Target, a Uma2 family endonuclease from an unclassified Nocardiopsis (possibly one domain of it): MVLASPRKLVLELLGDALKAHAPSGLRTAREFSARLGGRQRPEPDLMLVRAEAFAKLEQAWFSPEAVELAVEVVSPESVTRDRERKPRLYARAGVPFFWRAEQEGDDAVVHEYERDPTSPSGDYRRPTVHREKFTTSVPLSLGFDLTDVLRR

Starting design, a 72-residue minibinder: SSEVLRELEEVAEEVERAAKATDNPEDRRILLALAKAVRKYIKKNGPSFSDGQEETFRKALTRFKNLFEFFN

The predicted pose of the binder on its target:
Amino acid sequence: MVLASPRKLVLELLGDALKAHAPSGLRTAREFSARLGGRQRPEPDLMLVRAEAFAKLEQAWFSPEAVELAVEVVSPESVTRDRERKPRLYARAGVPFFWRAEQEGDDAVVHEYERDPTSPSGDYRRPTVHREKFTTSVPLSLGFDLTDVLRR
Amino acid sequence: SSEVLRELEEVAEEVERAAKATDNPEDRRILLALAKAVRKYIKKNGPSFSDGQEETFRKALTRFKNLFEFFN
Repeated sequence: MVLASPRKLVLELLGDALKAHAPSGLRTAREFSARLGGRQRPEPDLMLVRAEAFAKLEQAWFSPEAVELAVEVVSPESVTRDRERKPRLYARAGVPFFWRAEQEGDDAVVHEYERDPTSPSGDYRRPTVHREKFTTSVPLSLGFDLTDVLRR
Repeated sequence: SSEVLRELEEVAEEVERAAKATDNPEDRRILLALAKAVRKYIKKNGPSFSDGQEETFRKALTRFKNLFEFFN
């Protein structure tokens, strides 16, 4: 029996994976805000933040320099423009890594972005697209089976 | 509403209890910092609590609860 939306299932699986593999000095945050500049305060579905940033919290949001990774789990209904604008928003704020997870049938797909050090505007590199298995080593080491995530 | 302010205070107290209960010194330090952050939020914003701002304060409450509950 499916008890949660497909998006919520992917979010829970990714959140558990981040929590289990977060390196020392980084902590996970779920549905918390980051101030990215001006009045931009998105609420990524998940973040990895520097542990010392907790000592500097005075509002219900983290400063962008505290954010190592932002993760958004998008629904199939998301507009295409948001899929292009969100990575730029995080990249321009100096967030080193960004993941966009999407449903693809019963599977998940992960678009992995990393800041391009050669980009004068601070944009991300072209994303690496992971199907079947998401394997990465930065900012943390994990392997995550992307097949049949909605039937688990 | 005074209810959301009370709930924020309860979160700070709960986080402080968790900080006292853990054997992990790093977790204790982070939990104490989180409790302090919640109390700073209350001190800075509490005098301006009004019915027109309840949604803003409830978002903050939810965010602090999520941060505490998902802590590892």

The site on the target combined a strand (Arg27 to Arg30), nearby Phe32 and Glu43, and a helix and loop running from Ala51 to Phe62. The binder's second helix lay along the target's Phe54 and Leu57, while its third covered Phe32 and the strand. All structures and binding outcomes here were predicted by computation, and none was measured.

Each design was compared with the reference, the best design up to that point, initially the starting one. Mutations always refer to the binder.

The first design carried Phe70Glu, near the end of the third helix, where the ring had rested against the target's Gly15, Lys19, Thr28, Arg30 and Leu46. It was favored by the calculation and became the reference. The glutamate formed a salt bridge with the target's Arg30, a hydrogen bond to Thr28 and a backbone hydrogen bond to Lys19. An acid probably suited this basic, polar patch better than an aromatic ring did.

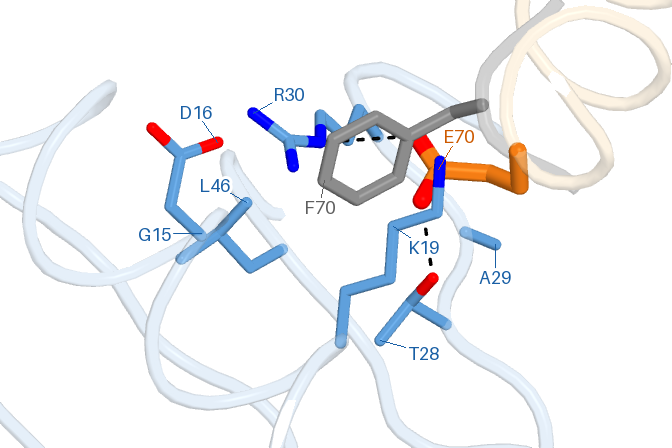
Phe70Glu, with the old side chain in gray, the new one in orange and target residues, including Lys19, Thr28 and Arg30, in blue. Throughout, dashed lines are the polar contacts of just the one model drawn; the text goes by what most predictions agree on, which may be fewer bonds.

Asn66Val + Glu70Gln changed an asparagine that only grazed the target's Arg30 and Glu31, along with the glutamate paired with Arg30. The design came out far behind in the prediction, and no reliable binding arrangement emerged. Glutamine keeps the shape of glutamate without its charge, so the lost salt bridge may have mattered, though the valine could also have been responsible.

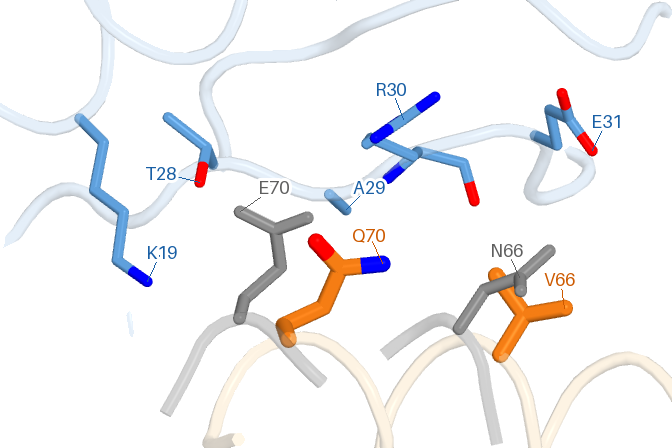
Asn66Val + Glu70Gln near the target's Thr28, Arg30 and Glu31.

Lys40Phe + Leu67Gly + Glu70Val replaced the binder's partners for the target's Glu58 and Arg30, and a leucine nestled among the target's Ala29, Phe32, Phe54 and Phe62. The combination was strongly disfavored by the calculation, which could not place the binder with confidence. Glycine would be expected to leave that hydrophobic pocket empty and loosen the helix, on top of the lost charge pairs.

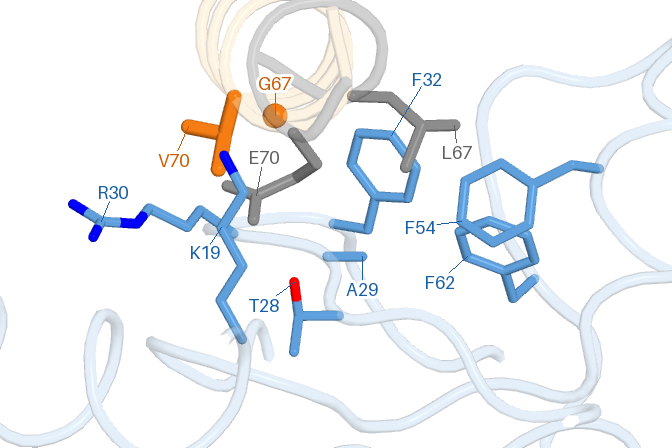
Leu67Gly and Glu70Val with the target's Arg30, Phe32, Phe54 and Phe62.

In Glu26Asn + Phe64Ile, the original glutamate had hydrogen-bonded to the target's Ser24 and Gly25 backbone and paired with Arg27, while the phenylalanine had leaned on the target's Ala60. The predicted effect was strongly negative, and the binder's position became uncertain. Asparagine is shorter and neutral, and branched isoleucine cannot reproduce a flat ring, so either could have been costly.

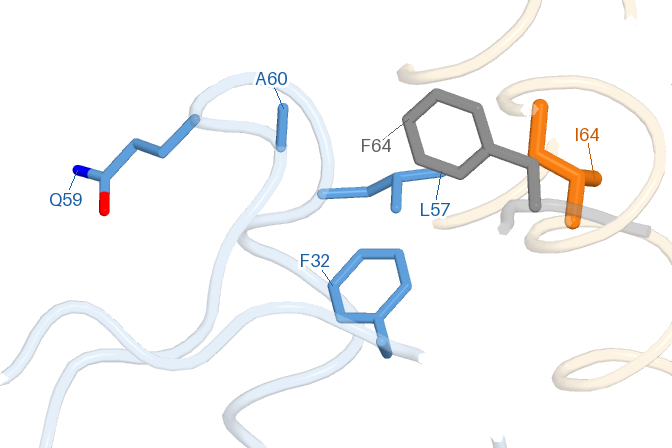
Phe64Ile beside the target's Phe32, Leu57 and Ala60.

Ala37His + Lys40Phe altered the second helix, where the alanine had sat against the target's Leu57 and the lysine had paired with Glu58. These mutations were predicted to destabilize the complex severely, leaving no dependable model of it. The two rings may have crowded the target's loop, and phenylalanine offered nothing to its acidic side chain.

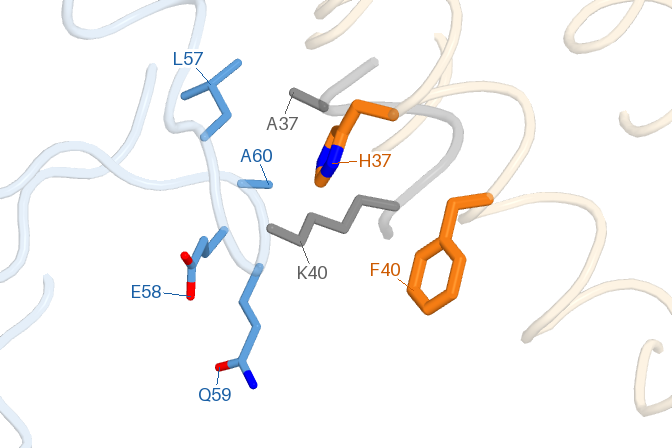
Ala37His + Lys40Phe facing the target's Leu57, Glu58 and Gln59.

Arg63Asp + Asn66Tyr changed the lightly engaged Asn66 together with an arginine that had lain against the target's Phe32, Ser33 and Ala60 and formed a salt bridge with Glu43. The pair was computed to be highly unfavorable, with no well-defined docking. Aspartate would put a negative charge near the target's Glu43, a plausible source of repulsion, although the bulky tyrosine was not tested separately.

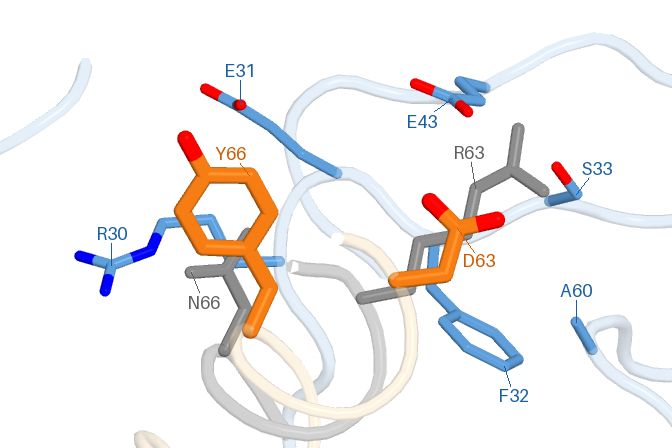
Arg63Asp + Asn66Tyr near the target's Glu31, Phe32 and Glu43.

Lys44Gly + Ala60Ile + Phe71Trp involved residues that had only brushed the target, at Gln59, at Ala60, and at Lys19 and Arg27, respectively. The design fell far behind in the prediction and had no trustworthy bound position. Such light contacts did little to explain this. Glycine may have weakened the second helix, or the larger side chains may have lacked room.

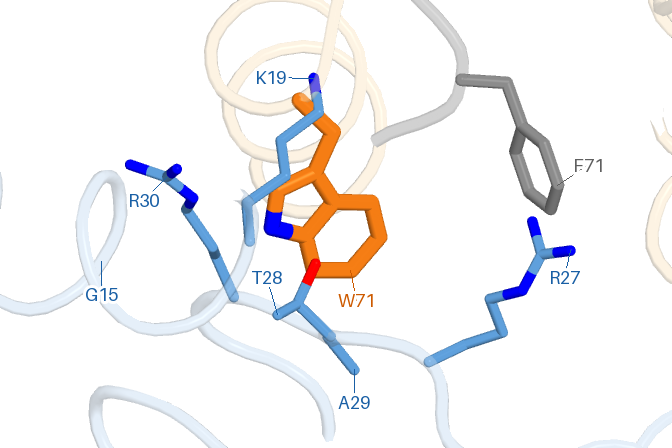
Phe71Trp, laid onto the earlier design's pose, near the target's Lys19, Arg27 and Thr28.

Ala33Met + Glu70Trp + Asn72Trp enlarged an alanine touching the target's Phe54, the glutamate paired with Arg30, and the terminal residue, which made a backbone hydrogen bond to Lys19. The calculation strongly disfavored the result. Met33 reached the target's Ala55 as well as Phe54, but Trp70 lay against Gly15, Lys19 and Arg30 without the glutamate's polar bonds, and Trp72 hardly met Lys19. Losing polar bonds at the binder's tip probably outweighed the added packing.

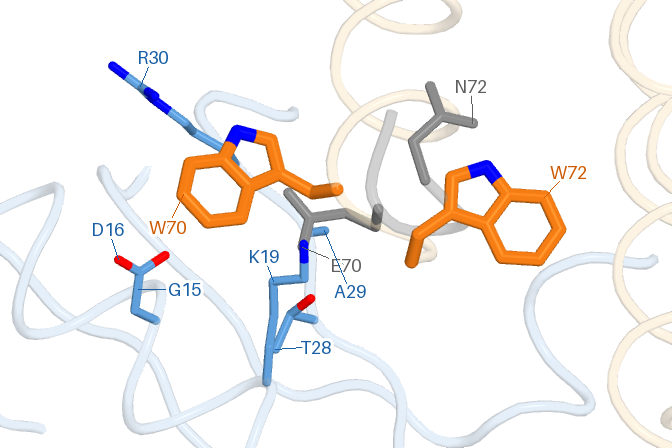
Glu70Trp and Asn72Trp beside the target's Gly15, Lys19 and Arg30.

Phe64Tyr + Asn72Arg added a hydroxyl to the ring resting on the target's Ala60 and replaced the terminal residue bonded to Lys19. The predicted effect was negative and large. Yet both contacts survived, and Tyr64 gained a hydrogen bond to the backbone of the target's Leu57, although the binder's Lys40 lost its salt bridge with Glu58. The contacts gave no clear explanation; burying a hydroxyl or bringing arginine near the target's Lys19 may have carried a cost.

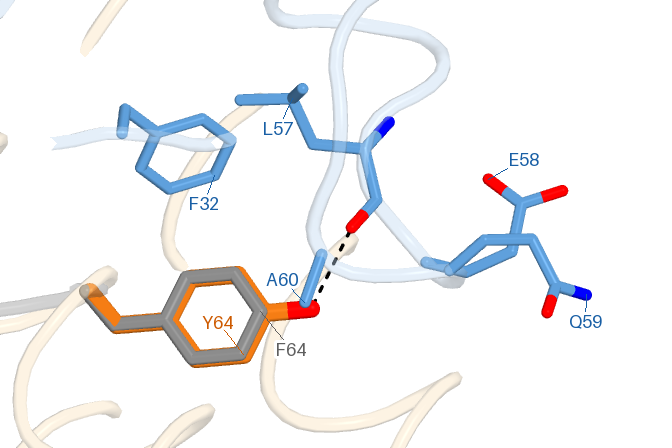
Phe64Tyr with the target's Phe32, Leu57 and Ala60.

Asp27Glu + Asn45His + Glu70Phe lengthened an acid paired with the target's Arg27, replaced an asparagine at the fringe of Gln59, and exchanged the partner of Arg30 for the original ring. The design was predicted to destabilize the complex greatly, and its placement was unresolved. Giving up the Arg30 salt bridge probably hurt, but the starting design had docked with Phe70, so the other mutations likely contributed.

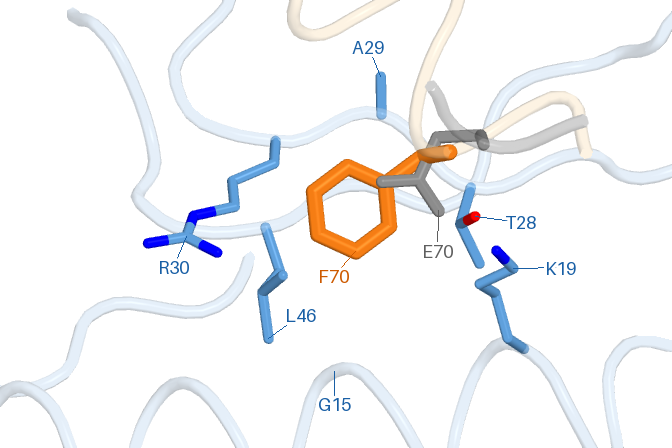
Glu70Phe near the target's Lys19, Thr28 and Arg30.

Leu67Val + Asn72His shortened the leucine in the pocket lined by the target's Phe32, Phe54 and Phe62, and again changed the terminal contact with Lys19. This was computed to be very unfavorable, and no convincing complex formed in the model. Valine has less reach than leucine and suits helices less well, so it may have underfilled the pocket. The histidine's share remained unknown.

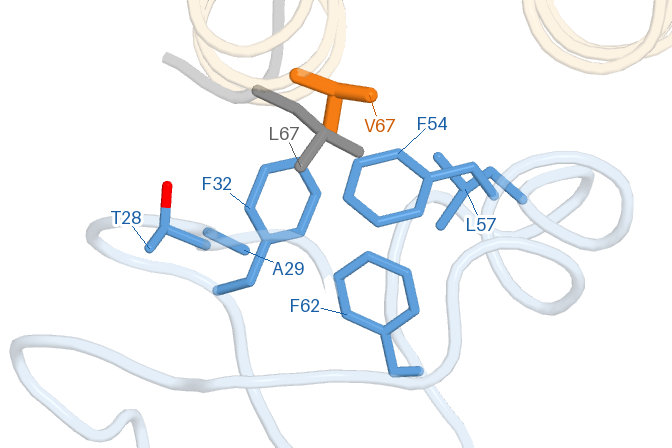
Leu67Val among the target's Ala29, Phe32, Phe54 and Phe62.

Glu26Asp + Phe64Leu + Asn72Pro affected the binder's contacts with the target's Ser24, Gly25 and Arg27, with Ala60, and with Lys19, respectively. The design came out far behind in the prediction, without a settled binding mode. Although the first two substitutions kept the charge or hydrophobic character, both reduced reach, and proline may have distorted the terminal backbone.

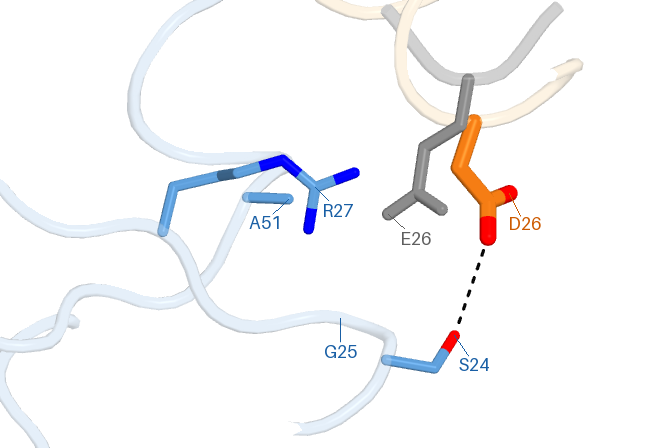
Glu26Asp beside the target's Ser24, Gly25 and Arg27.

Glu26Thr + Glu70Leu + Phe71Glu replaced the acids paired with the target's Arg27 and Arg30 and put a new one where a ring had skimmed Lys19 and Arg27. The calculation disfavored this heavily and left the binder's orientation in doubt. An acid at position 71 apparently could not make up for those removed, and losing the ring may have added to the cost.

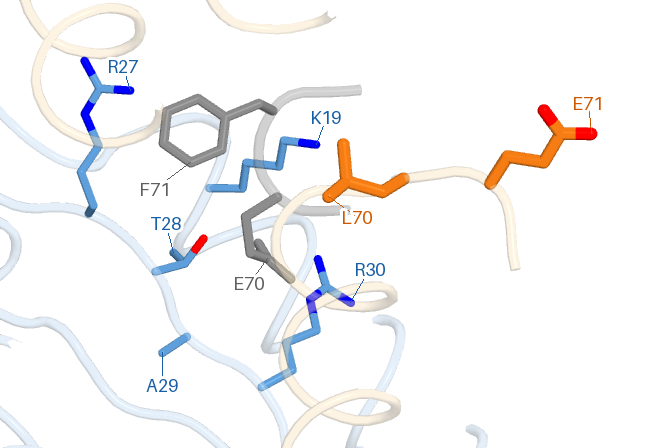
Glu70Leu and Phe71Glu, laid onto the earlier design's pose, near the target's Lys19, Arg27 and Arg30.

Ala33Leu + Arg63Lys changed the alanine against the target's Phe54 and the arginine that lay over Phe32, Ser33 and Ala60 and paired with Glu43. The pair was predicted to stabilize the complex, and this design became the reference. Leu33 covered the target's Ala55 as well as Phe54, while Lys63 kept the Glu43 salt bridge and touched Phe32 and Ala60. Elsewhere, the binder's Lys40 lost its salt bridge and Ile30 left the target's Arg27. Fuller hydrophobic packing with the charge at 63 preserved may explain the gain, though neither mutation was isolated.

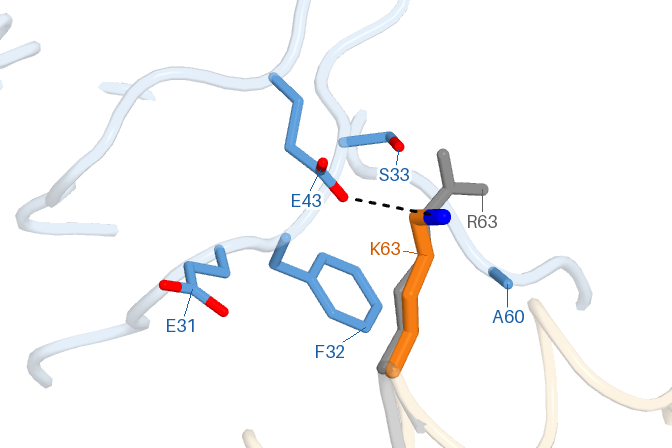
Arg63Lys with the target's Phe32, Ser33 and Glu43.

Glu26Met replaced a residue that, in this reference, made only glancing contact with the target's Ser24, Arg27 and Ala51. The mutation was computed to be strongly unfavorable. Methionine just grazed the target's Ala51, and the contacts that the binder's Ile30 and Lys40 had lost returned, so contacts alone did not account for the drop. Glutamate may have offered longer-range attraction to the target's Arg27, with the earlier aspartate perhaps too short to substitute.

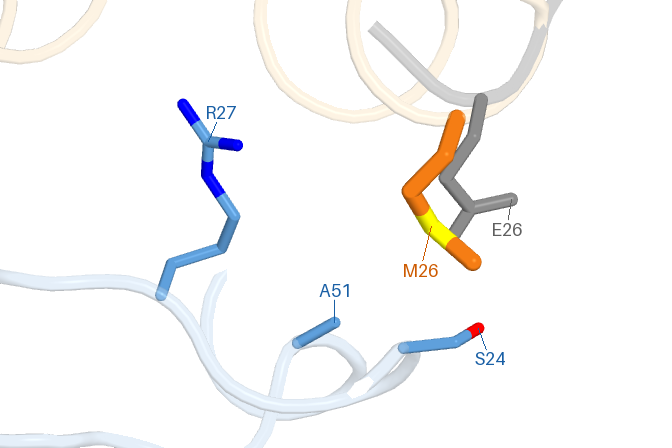
Glu26Met near the target's Ser24, Arg27 and Ala51.

Ile30Val + Lys40Arg + Ile42Val altered the second helix, where Ile30 had touched the target's Ala51 and Phe54, Lys40 had rested on Glu58, and Ile42 had made no lasting contact. The design came out ahead in the prediction and became the reference. Arg40 hydrogen-bonded to the backbone of the target's Phe54, Ala55 and Leu57. Val30 lay against the target's Arg27 and Phe54, Val42 stayed clear, and the binder's Asn45 gained a hydrogen bond to Gln59. Arginine's branched donor group plausibly suited the carbonyls exposed at the end of the target's helix, but the valines may have shared the credit.

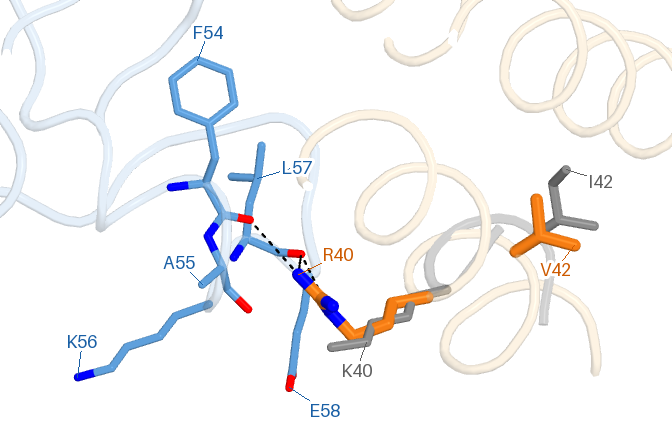
Lys40Arg and Ile42Val, with the target's Phe54, Ala55 and Leu57.

Ser50Thr + Glu69Asn changed a loop serine with no persistent target contact and a third-helix glutamate at the edge of the target's Lys19. The predicted effect was roughly neutral, and the reference was kept. Thr50 remained off the interface and Asn69 was just as peripheral, which probably explains the indifference.

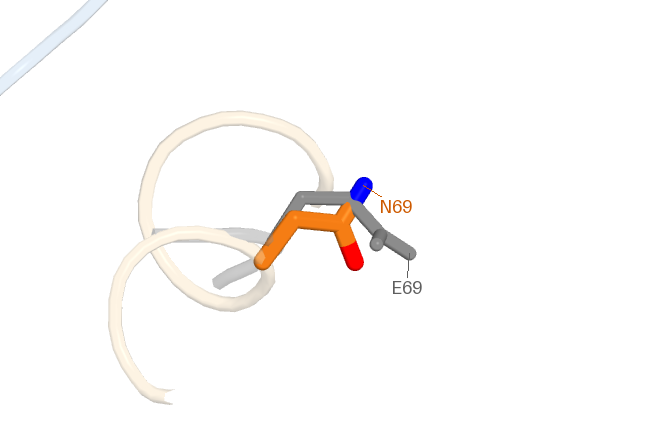
Glu69Asn, with no target residue close enough to be drawn.

The best design overall carried Ile30Val + Ala33Leu + Lys40Arg + Ile42Val + Arg63Lys + Phe70Glu. It came out far ahead of the start in the prediction, with a confidently modelled interface.

Final design: SSEVLRELEEVAEEVERAAKATDNPEDRRVLLLLAKAVRRYVKKNGPSFSDGQEETFRKALTKFKNLFEEFN

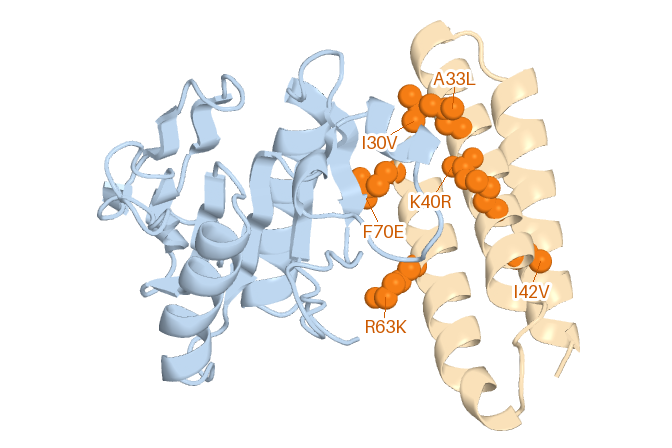
The whole final complex, with the target in pale blue, the binder in pale orange and side chains that differ from the start as orange spheres.

For this target, the predictions favored a hydrophobic center ringed by matched polar groups. In the center, the binder's Leu67 filled the pocket formed by the target's Ala29, Phe32, Phe54 and Phe62, with Phe64 against the target's Phe32 and Ala60. The binder's Val30, Leu33 and Leu34 covered the target's Phe54, and the small Ala37 fitted against Leu57.

Around the rim, the predictions favored glutamate at binder position 70 for the target's Thr28 and Arg30, Glu26 and Asp27 near the target's Arg27, and a positive residue at 63 for the target's Glu43. The best design also used Arg40 to bond with the target's backbone, and Lys44 and Asn45 to meet the target's Glu58 and Gln59.

The clearest things to avoid were methionine at binder position 26 and phenylalanine at 70, both supported by single mutations. Shrinking Leu67, replacing Phe64 or Asn72, reversing the charge at 63 and placing rings at 37 or 40 were also disfavored by the calculation, but only in combinations, so those cautions were less certain.